A nanobody against a cyanobacterial Mrr domain protein

This site asks a binder to cover aromatic and aliphatic side chains while also satisfying the charged groups and exposed strand backbone beside them. The target is a restriction endonuclease type IV Mrr domain-containing protein from Cyanophyceae, and the binder is a nanobody. All structures and outcomes here are computed, so they forecast binding and do not measure it.

Target sequence: MYFPSELSLKKFLFVFFKVHGYEAATEVLLKGGGKADLITSAYIIECKKVLTRSHLFEAAGQLTTYLKARPDKLLVIAGLTPVSGMYDAKQAAQRLENVGYSVWFIDELEIFKSFYKRWYELF

Starting nanobody: EVQLAESGGGLVEPGGSLRLSCAASGRILPLLNAGWGRQAPGKQRELVATIDPDGDTKYVDSVKGRFTISRDNAKNTVYLQMNSLKPEDTAVYYCNAKAYYSTSRSVESWGQGTQVTVSS

Predicted starting complex, target first:
């Protein structure tokens, strides 16, 4: 699974939700002063092209104000599994999940891998 | 946590129809695999219909052609249309959802159940 940019990964996820009949919006200014990469009825999503340890903590920082302010939303950090430093990234992801974030390594989830085949055919 | 609430059960004559609904609430993940199980008196619960987010469905042989599972992701609702009901379909019907919170965590949830009774 390959994306040339963070923007292309964000578009992939946006189209995923729209194709499956979910409401979704990008670049949404949220109550509390942040701008979300992607929001759905269930999620506030920050995207990184690759989920290195540093990118995970950066994304968590961007979502921090919503941990208690938005109990109606799952706070998601989404991106590709890094080739280098994967163990450190997975450990950082576990630590973030223990405090209320959800981490999606999208190249490891069958639903996204299956949709990536369709995505490549559409675009 | 996902909370599931079933409705639409009742008493119906053989050959009749019912439509079950399952409303999901709480932190609903759009990636949910969803399904319906049933438990007849004295029997183990069995999963009878499943639907994935792409709309692909699977059924056990005993309900194929009679039951149709569907979903409305915008309403976080799963349906089971039951046609040509038989006395053997008498059971408590449970909504099921399996979701991935993250790559490393998944959750399976069941509702409280709704009674379906098919009798002459």
């Amino acid at each position: 699974m390959y994306f040339p940019s963070e923007l292309s990964l964000k578009k992939f996820l946006f189209v995923f939700f729209k194709v499956h009949g979910y409401e979704a919006a990008t670049e949404v200014l949220l109550k509390g002063g942040g701008k979300a990469d992607l929001i759905t009825s269930a999620y506030i999503i920050e995207c990184k092209k690759v989920l290195t340890r540093s990118h995970l903590f950066e994304a968590a920082g961007q979502l921090t104000t919503y941990l208690k302010a938005r109990p109606d939303k799952l706070l998601v950090i989404a991106g590709l599994t890094p080739v280098s430093g994967m163990y450190d990234a997975k450990q950082a992801a576990q630590r973030l999940e223990n405090v209320g974030y959800s981490v999606w390594f999208i190249d490891e989830l069958e639903i996204f891998k299956s949709f990536y085949k369709r995505w490549y055919e559409l675009f | 946590e996902v909370q599931l609430a079933e409705s639409g059960g009742g008493l119906v004559e053989p050959g009749g129809s019912l439509r079950l609904s399952c409303a999901a609430s709480g932190r609903i993940l759009p990636l949910l695999n969803a399904g319906w199980g049933r438990q007849a008196p004295g029997k183990q619960r069995e999963l009878v219909a499943t639907i994935d987010p792409d709309g692909d469905t699977k059924y056990v042989d005993s309900v194929k052609g009679r039951f149709t599972i569907s979903r409305d992701n915008a309403k976080n609702t799963v349906y089971l249309q039951m046609n040509s009901l038989k006395p053997e379909d008498t059971a408590v019907y449970y909504c099921n959802a399996k979701a991935y919170y993250s790559t490393s965590r998944s959750v399976e949830s069941w509702g409280q159940g709704t009674q379906v009774t098919v009798s002459s």

Numbering runs sequentially along each chain, not by an antibody scheme. Mutations are always in the binder, and each step is compared with the baseline, the best design so far.

The first step mutates T to N at position 103 in CDR3. The threonine pairs backbone to backbone with target V103, hydrogen bonds to the backbone of target F105, and packs against that residue and E108. Predicted affinity falls. The variant has no reliable pose, but asparagine probably holds its polar group too far out to replace the threonine hydroxyl.

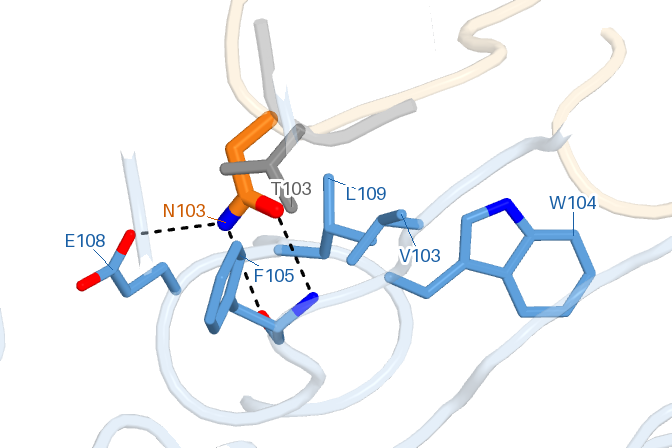
T to N at position 103 near target V103, F105 and E108, with the old side chain gray, the new one orange and target residues blue. In every panel, a dashed line is a polar contact in that particular model; the discussion ignores those that don't recur across predictions.

Next, the same threonine on the target's strand is mutated differently, T to I at position 103. Again predicted affinity falls, and the binding mode is uncertain. Isoleucine keeps the branched shape but is larger and has no hydroxyl, which suggests that branching alone is not enough here.

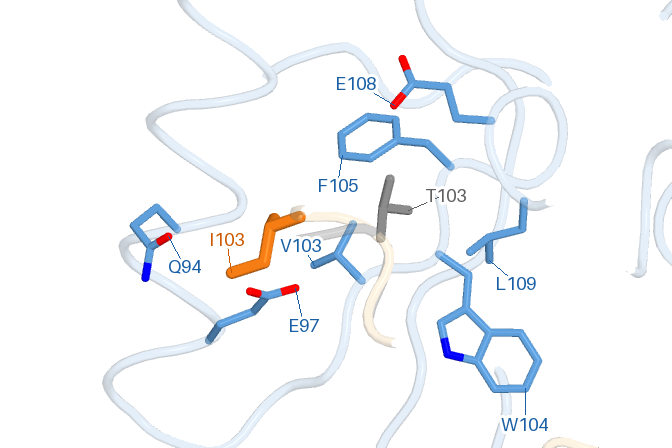
T to I at position 103, laid onto the baseline pose beside target V103, F105 and E108.

In CDR2, P to S at position 53 replaces a proline that rests against target I111. The result is a fall in predicted affinity, with no dependable pose. A small polar side chain is likely a poor partner for that hydrophobic surface.

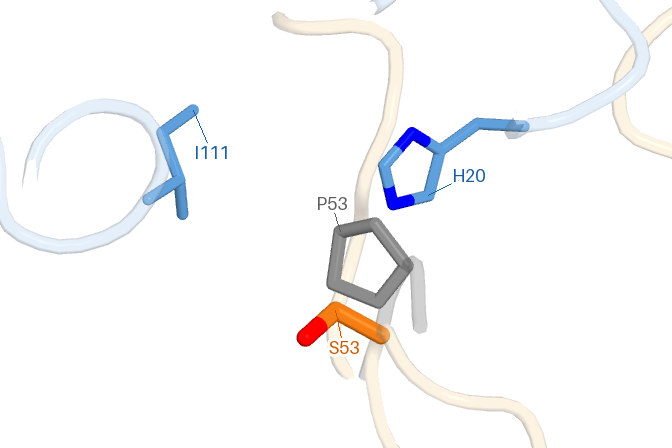
P to S at position 53, with target H20 and I111.

The following step combines L to I at position 31, P to D at position 53 and T to I at position 103. In CDR1, L31 sits among target F16, W104, I111 and F112, while P53 meets target I111 and T103 binds the strand. Predicted affinity falls and the placement is unresolved. Isoleucine at 103 is already unfavorable alone, so the other mutations cannot be judged.

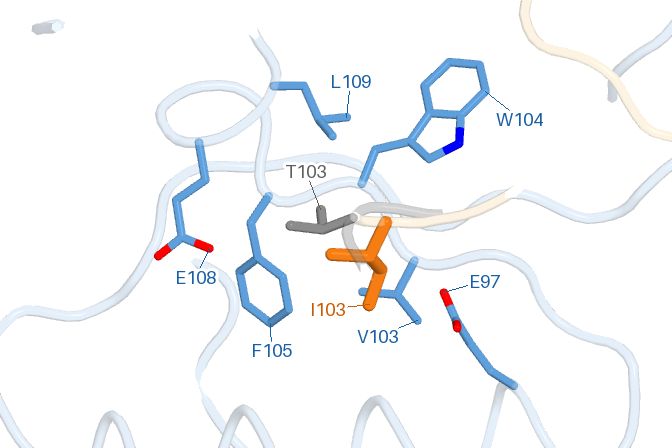
T to I at position 103, near target V103, W104, F105 and E108.

Y to M at position 101 changes a CDR3 residue that packs against target L74 and hydrogen bonds through its backbone to target S102 and W104. Predicted affinity declines. No trustworthy pose emerges, though flexible methionine may support this stretch of loop less well than tyrosine.

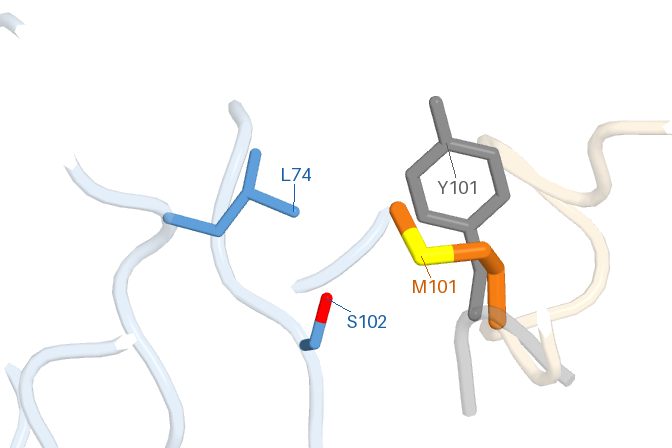
Y to M at position 101, beside target L74 and S102.

Within CDR1, R to F at position 27 comes with L to P at position 31. The arginine hydrogen bonds to the backbone of target P71 and lies against L74, and the leucine fills the patch around target F16 and W104. The pair lowers predicted affinity and leaves the pose uncertain. Phenylalanine cannot make arginine's hydrogen bond and proline constrains the backbone, so either could be responsible.

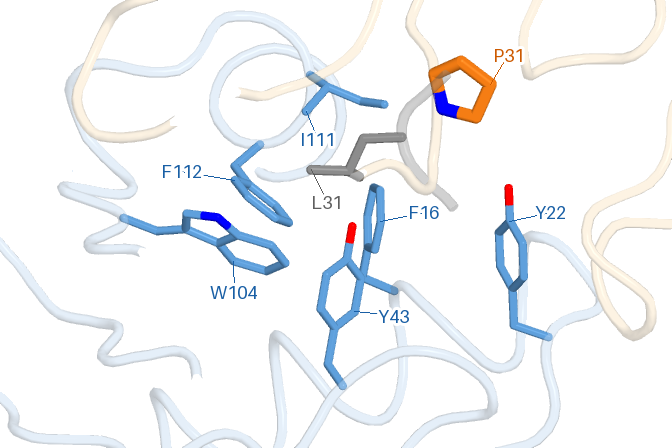
L to P at position 31, among target F16, W104, I111 and F112.

Another step makes P to A at position 30, L to P at position 31 and R to L at position 105. P30 packs against target F17, Y22 and Y43 and has a backbone hydrogen bond to Y22. L31 occupies the neighboring hydrophobic patch, and R105 in CDR3 only grazes target E97. Predicted affinity falls, without a settled pose. Shifting the proline along CDR1 may reshape the loop, but no mutation is isolated.

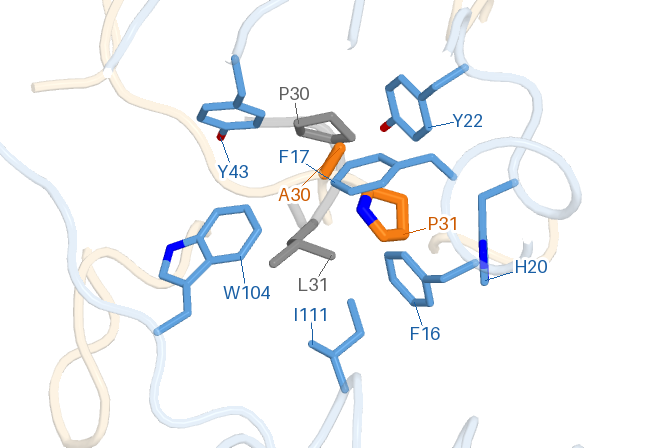
P to A at position 30 and L to P at position 31, with target F16, F17, Y22 and Y43.

Then come D to N at position 54, T to Q at position 103 and R to H at position 105. D54 in CDR2 hydrogen bonds to target H20 and forms a salt bridge with R118, T103 holds the strand, and R105 brushes target E97. Together they reduce predicted affinity, and the complex cannot be modelled with confidence. Losing the aspartate's charge and losing the threonine are both plausible causes.

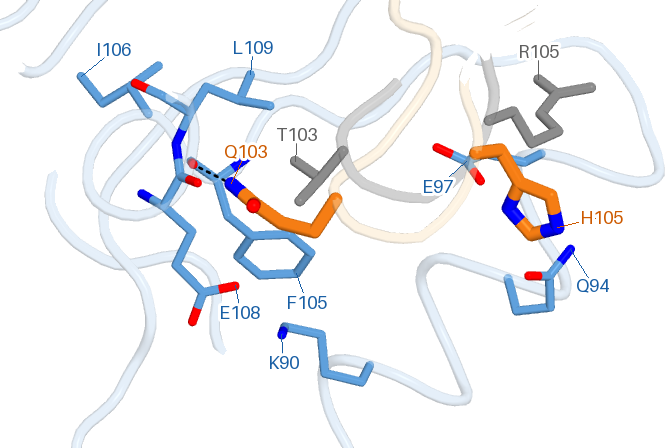
T to Q at position 103 and R to H at position 105, near target E97, F105 and E108.

R to W at position 27 is tried with T to I at position 103 and R to M at position 105. The old residues meet target P71 and L74, the strand around target V103 and, faintly, target E97. Predicted affinity drops, with no reliable placement. Isoleucine at 103 could account for this without any harm from replacing the arginines.

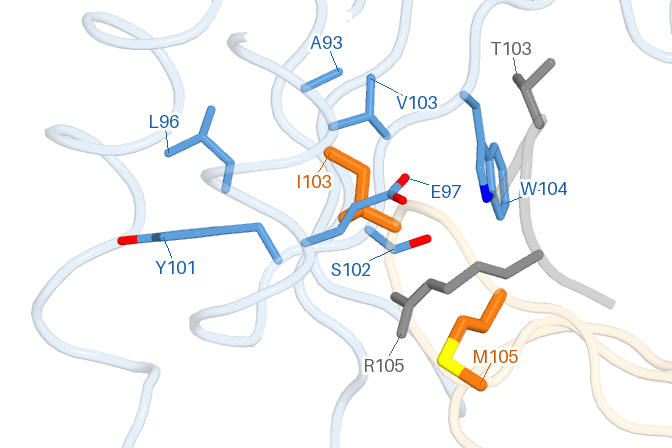
T to I at position 103 and R to M at position 105, laid onto the baseline pose near target E97, V103 and W104.

The next combination is P to L at position 30, P to N at position 53 and T to R at position 103. The prolines contact the target's aromatic cluster and I111 respectively, and the threonine lies along its strand. Predicted affinity falls and the pose is again doubtful. A polar residue at 53 and the loss of T103 both echo earlier losses, so little can be said about leucine at 30.

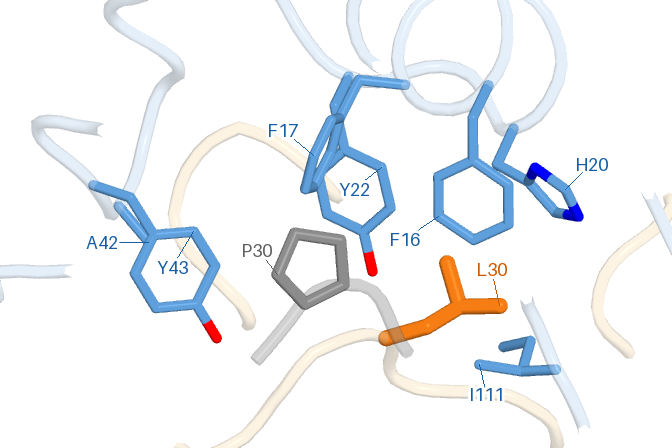
P to L at position 30, with target F17, Y22 and Y43.

P to V at position 53 is paired with Y to M at position 101, replacing the residues that pack against target I111 and L74. Predicted affinity is about unchanged, and the starting design remains the baseline. V53 now packs against target H20, while M101 keeps the backbone hydrogen bond to target S102 but loses the contacts with L74 and W104. Since methionine alone is unfavorable, valine appears to compensate, perhaps by covering more of the target's helix.

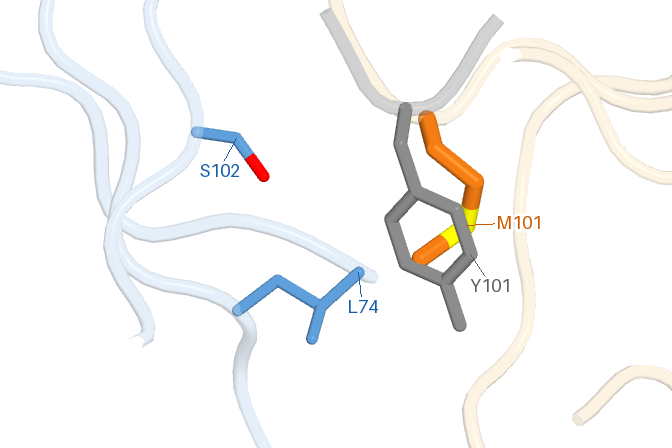
Y to M at position 101, with target L74 and S102.

The step after that makes I to N at position 28, L to I at position 29 and P to I at position 53. I28 makes only glancing contact with target A42 and Y43, L29 packs against target Y43, and P53 against target I111. Predicted affinity rises, and all three mutations enter the baseline. N28 hydrogen bonds to the backbone of target D72 and packs against L74, whereas I29 just brushes target A42. I53 reaches target F16 and Y22 as well as I111. CDR1 also shifts, with L31 gaining contacts to target F17, Y22 and the Y43 backbone as P30 loses its packing on F17 and Y22. A branched hydrophobe at 53 fits the hint from valine, though the credit cannot be divided.

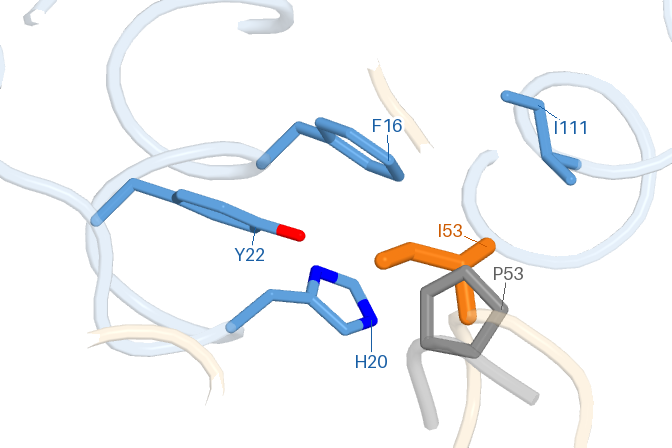
P to I at position 53, among target F16, H20, Y22 and I111.

On this baseline, P to V at position 30 is combined with L to V at position 32. The proline now packs only against target Y43, and the leucine has no persistent target contact. The pair raises predicted affinity and is carried forward. V30 packs against target Y22 and Y43 and makes a backbone hydrogen bond to Y43, and V32 meets target I111. Binder R27 and I29 take up packing on target L74 as N28 leaves it, I53 gains target H20, and L31 withdraws from target F16 and F17. Removing proline frees a backbone NH and may let the loop settle more closely, but neither valine is tested alone.

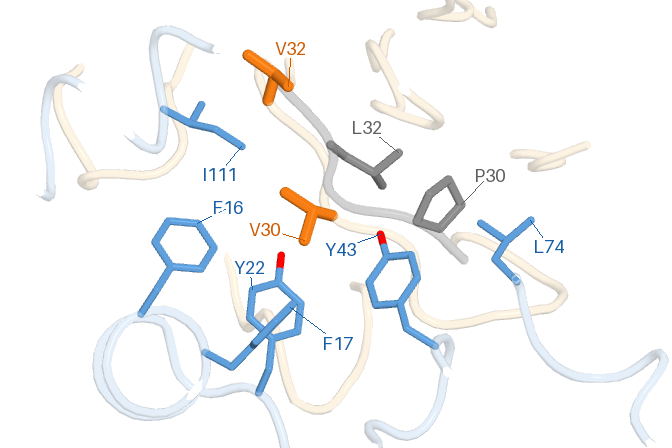
P to V at position 30 and L to V at position 32, with target Y22, Y43 and I111.

T to F at position 103 returns to the threonine, which here hydrogen bonds to the backbone of target V103 and F105 and packs against F105 and L109. Predicted affinity falls sharply. The phenylalanine only skims target V103, W104 and L109, and the hydrogen bonds are gone. A bulky ring without a hydroxyl apparently keeps the two backbones from pairing.

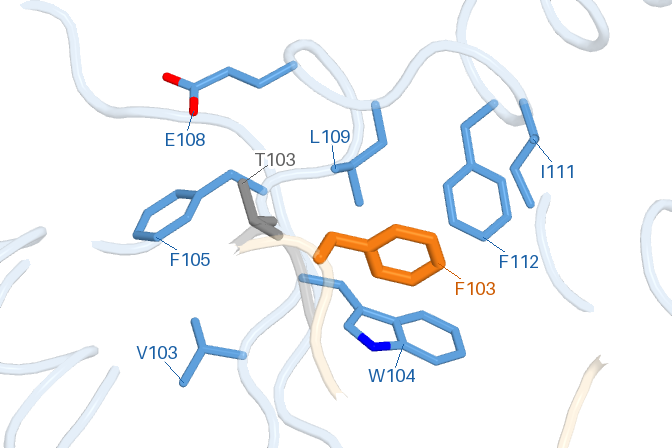
T to F at position 103, beside target V103, W104, F105 and L109.

V to W at position 32 comes with Y to W at position 101. The valine packs against target I111, and the tyrosine against target L74, with its backbone bonded to target S102 and W104. There is a large fall in predicted affinity and no credible pose. One or both tryptophans may be too large for the space available.

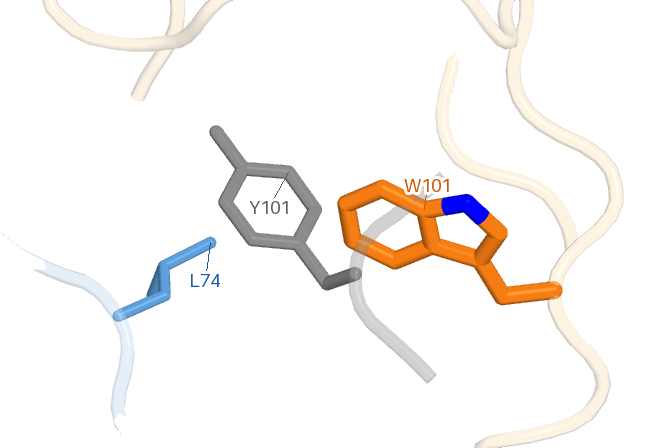
Y to W at position 101, laid onto the baseline pose beside target L74.

A further step makes R to V at position 27, I to L at position 29 and Y to F at position 101. All three old residues pack against target L74, and R27 also lies along target D72 and K73. Predicted affinity falls steeply. V27 has no lasting contact, L29 only grazes target Y22, and F101 retains just the backbone hydrogen bond to target S102. Their combined retreat from L74 is a likely cause, though no single mutation can be blamed.

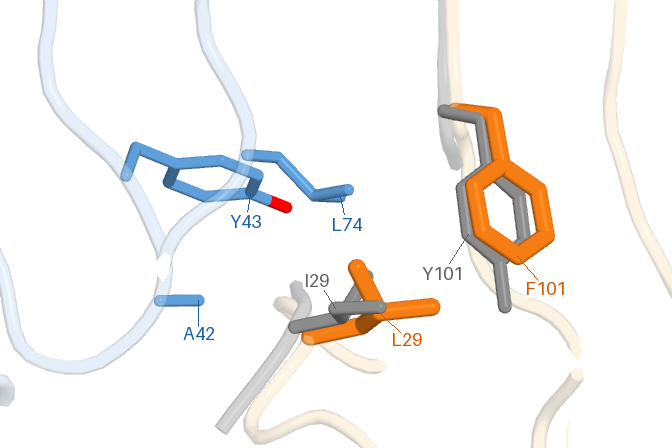
Y to F at position 101 and I to L at position 29, with target A42, Y43 and L74.

Y to I at position 101 changes only the tyrosine that packs against target L74 and bonds through its backbone to target S102 and W104. Predicted affinity rises, and the mutation joins the baseline. I101 keeps the L74 packing and the W104 hydrogen bond, both missing with methionine and phenylalanine, but gives up the bond to target S102. Binder R105 gains a salt bridge with target E97, V30 gains target F17, and I29 moves from target L74 to Y43. Isoleucine favors extended backbone conformations, which may help seat CDR3 along the strand.

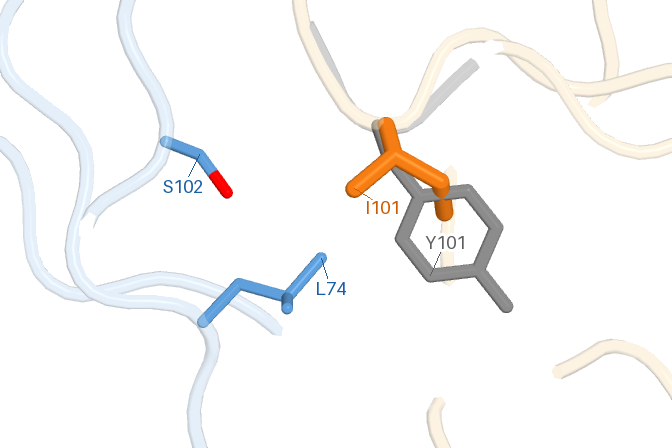
Y to I at position 101, near target L74 and S102.

This design is the best overall, with a confidently modelled interface and predicted affinity far above the start. It carries N28, I29, V30, V32, I53 and I101.

Final nanobody: EVQLAESGGGLVEPGGSLRLSCAASGRNIVLVNAGWGRQAPGKQRELVATIDIDGDTKYVDSVKGRFTISRDNAKNTVYLQMNSLKPEDTAVYYCNAKAYISTSRSVESWGQGTQVTVSS

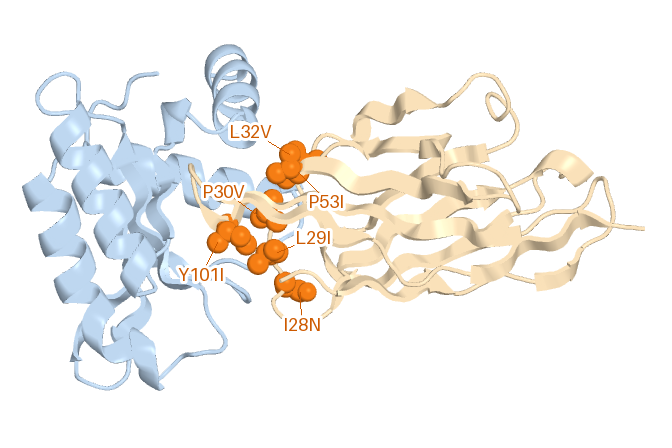
The whole final complex, with the target pale blue, the binder pale orange and the side chains that differ from the start as orange spheres.

For this target, the predictions favor compact, branched hydrophobes on the nonpolar surface: binder I29 and V30 at target Y43, with V30 also reaching F16, F17 and Y22, V32 at target I111, I53 at target F16 and H20, and I101 at target L74. Of these, only I101 is established by a single mutation. Along the strand from target V103 to F105, they favor threonine at binder position 103, small enough for backbone pairing and able to add its own hydrogen bond.

The favored design also keeps its polar contacts, though none is tested alone. Binder R27 reaches the target P71 backbone, D54 pairs with target H20 and R118, framework N73 bonds to the target H20 backbone, and S102, S104 and R105 surround target E97. The predictions argue against replacing T103, putting a polar residue at 53 or using methionine alone at 101. With less certainty, they also disfavor proline at 31, tryptophans at 32 and 101, and any combination that uncovers target L74.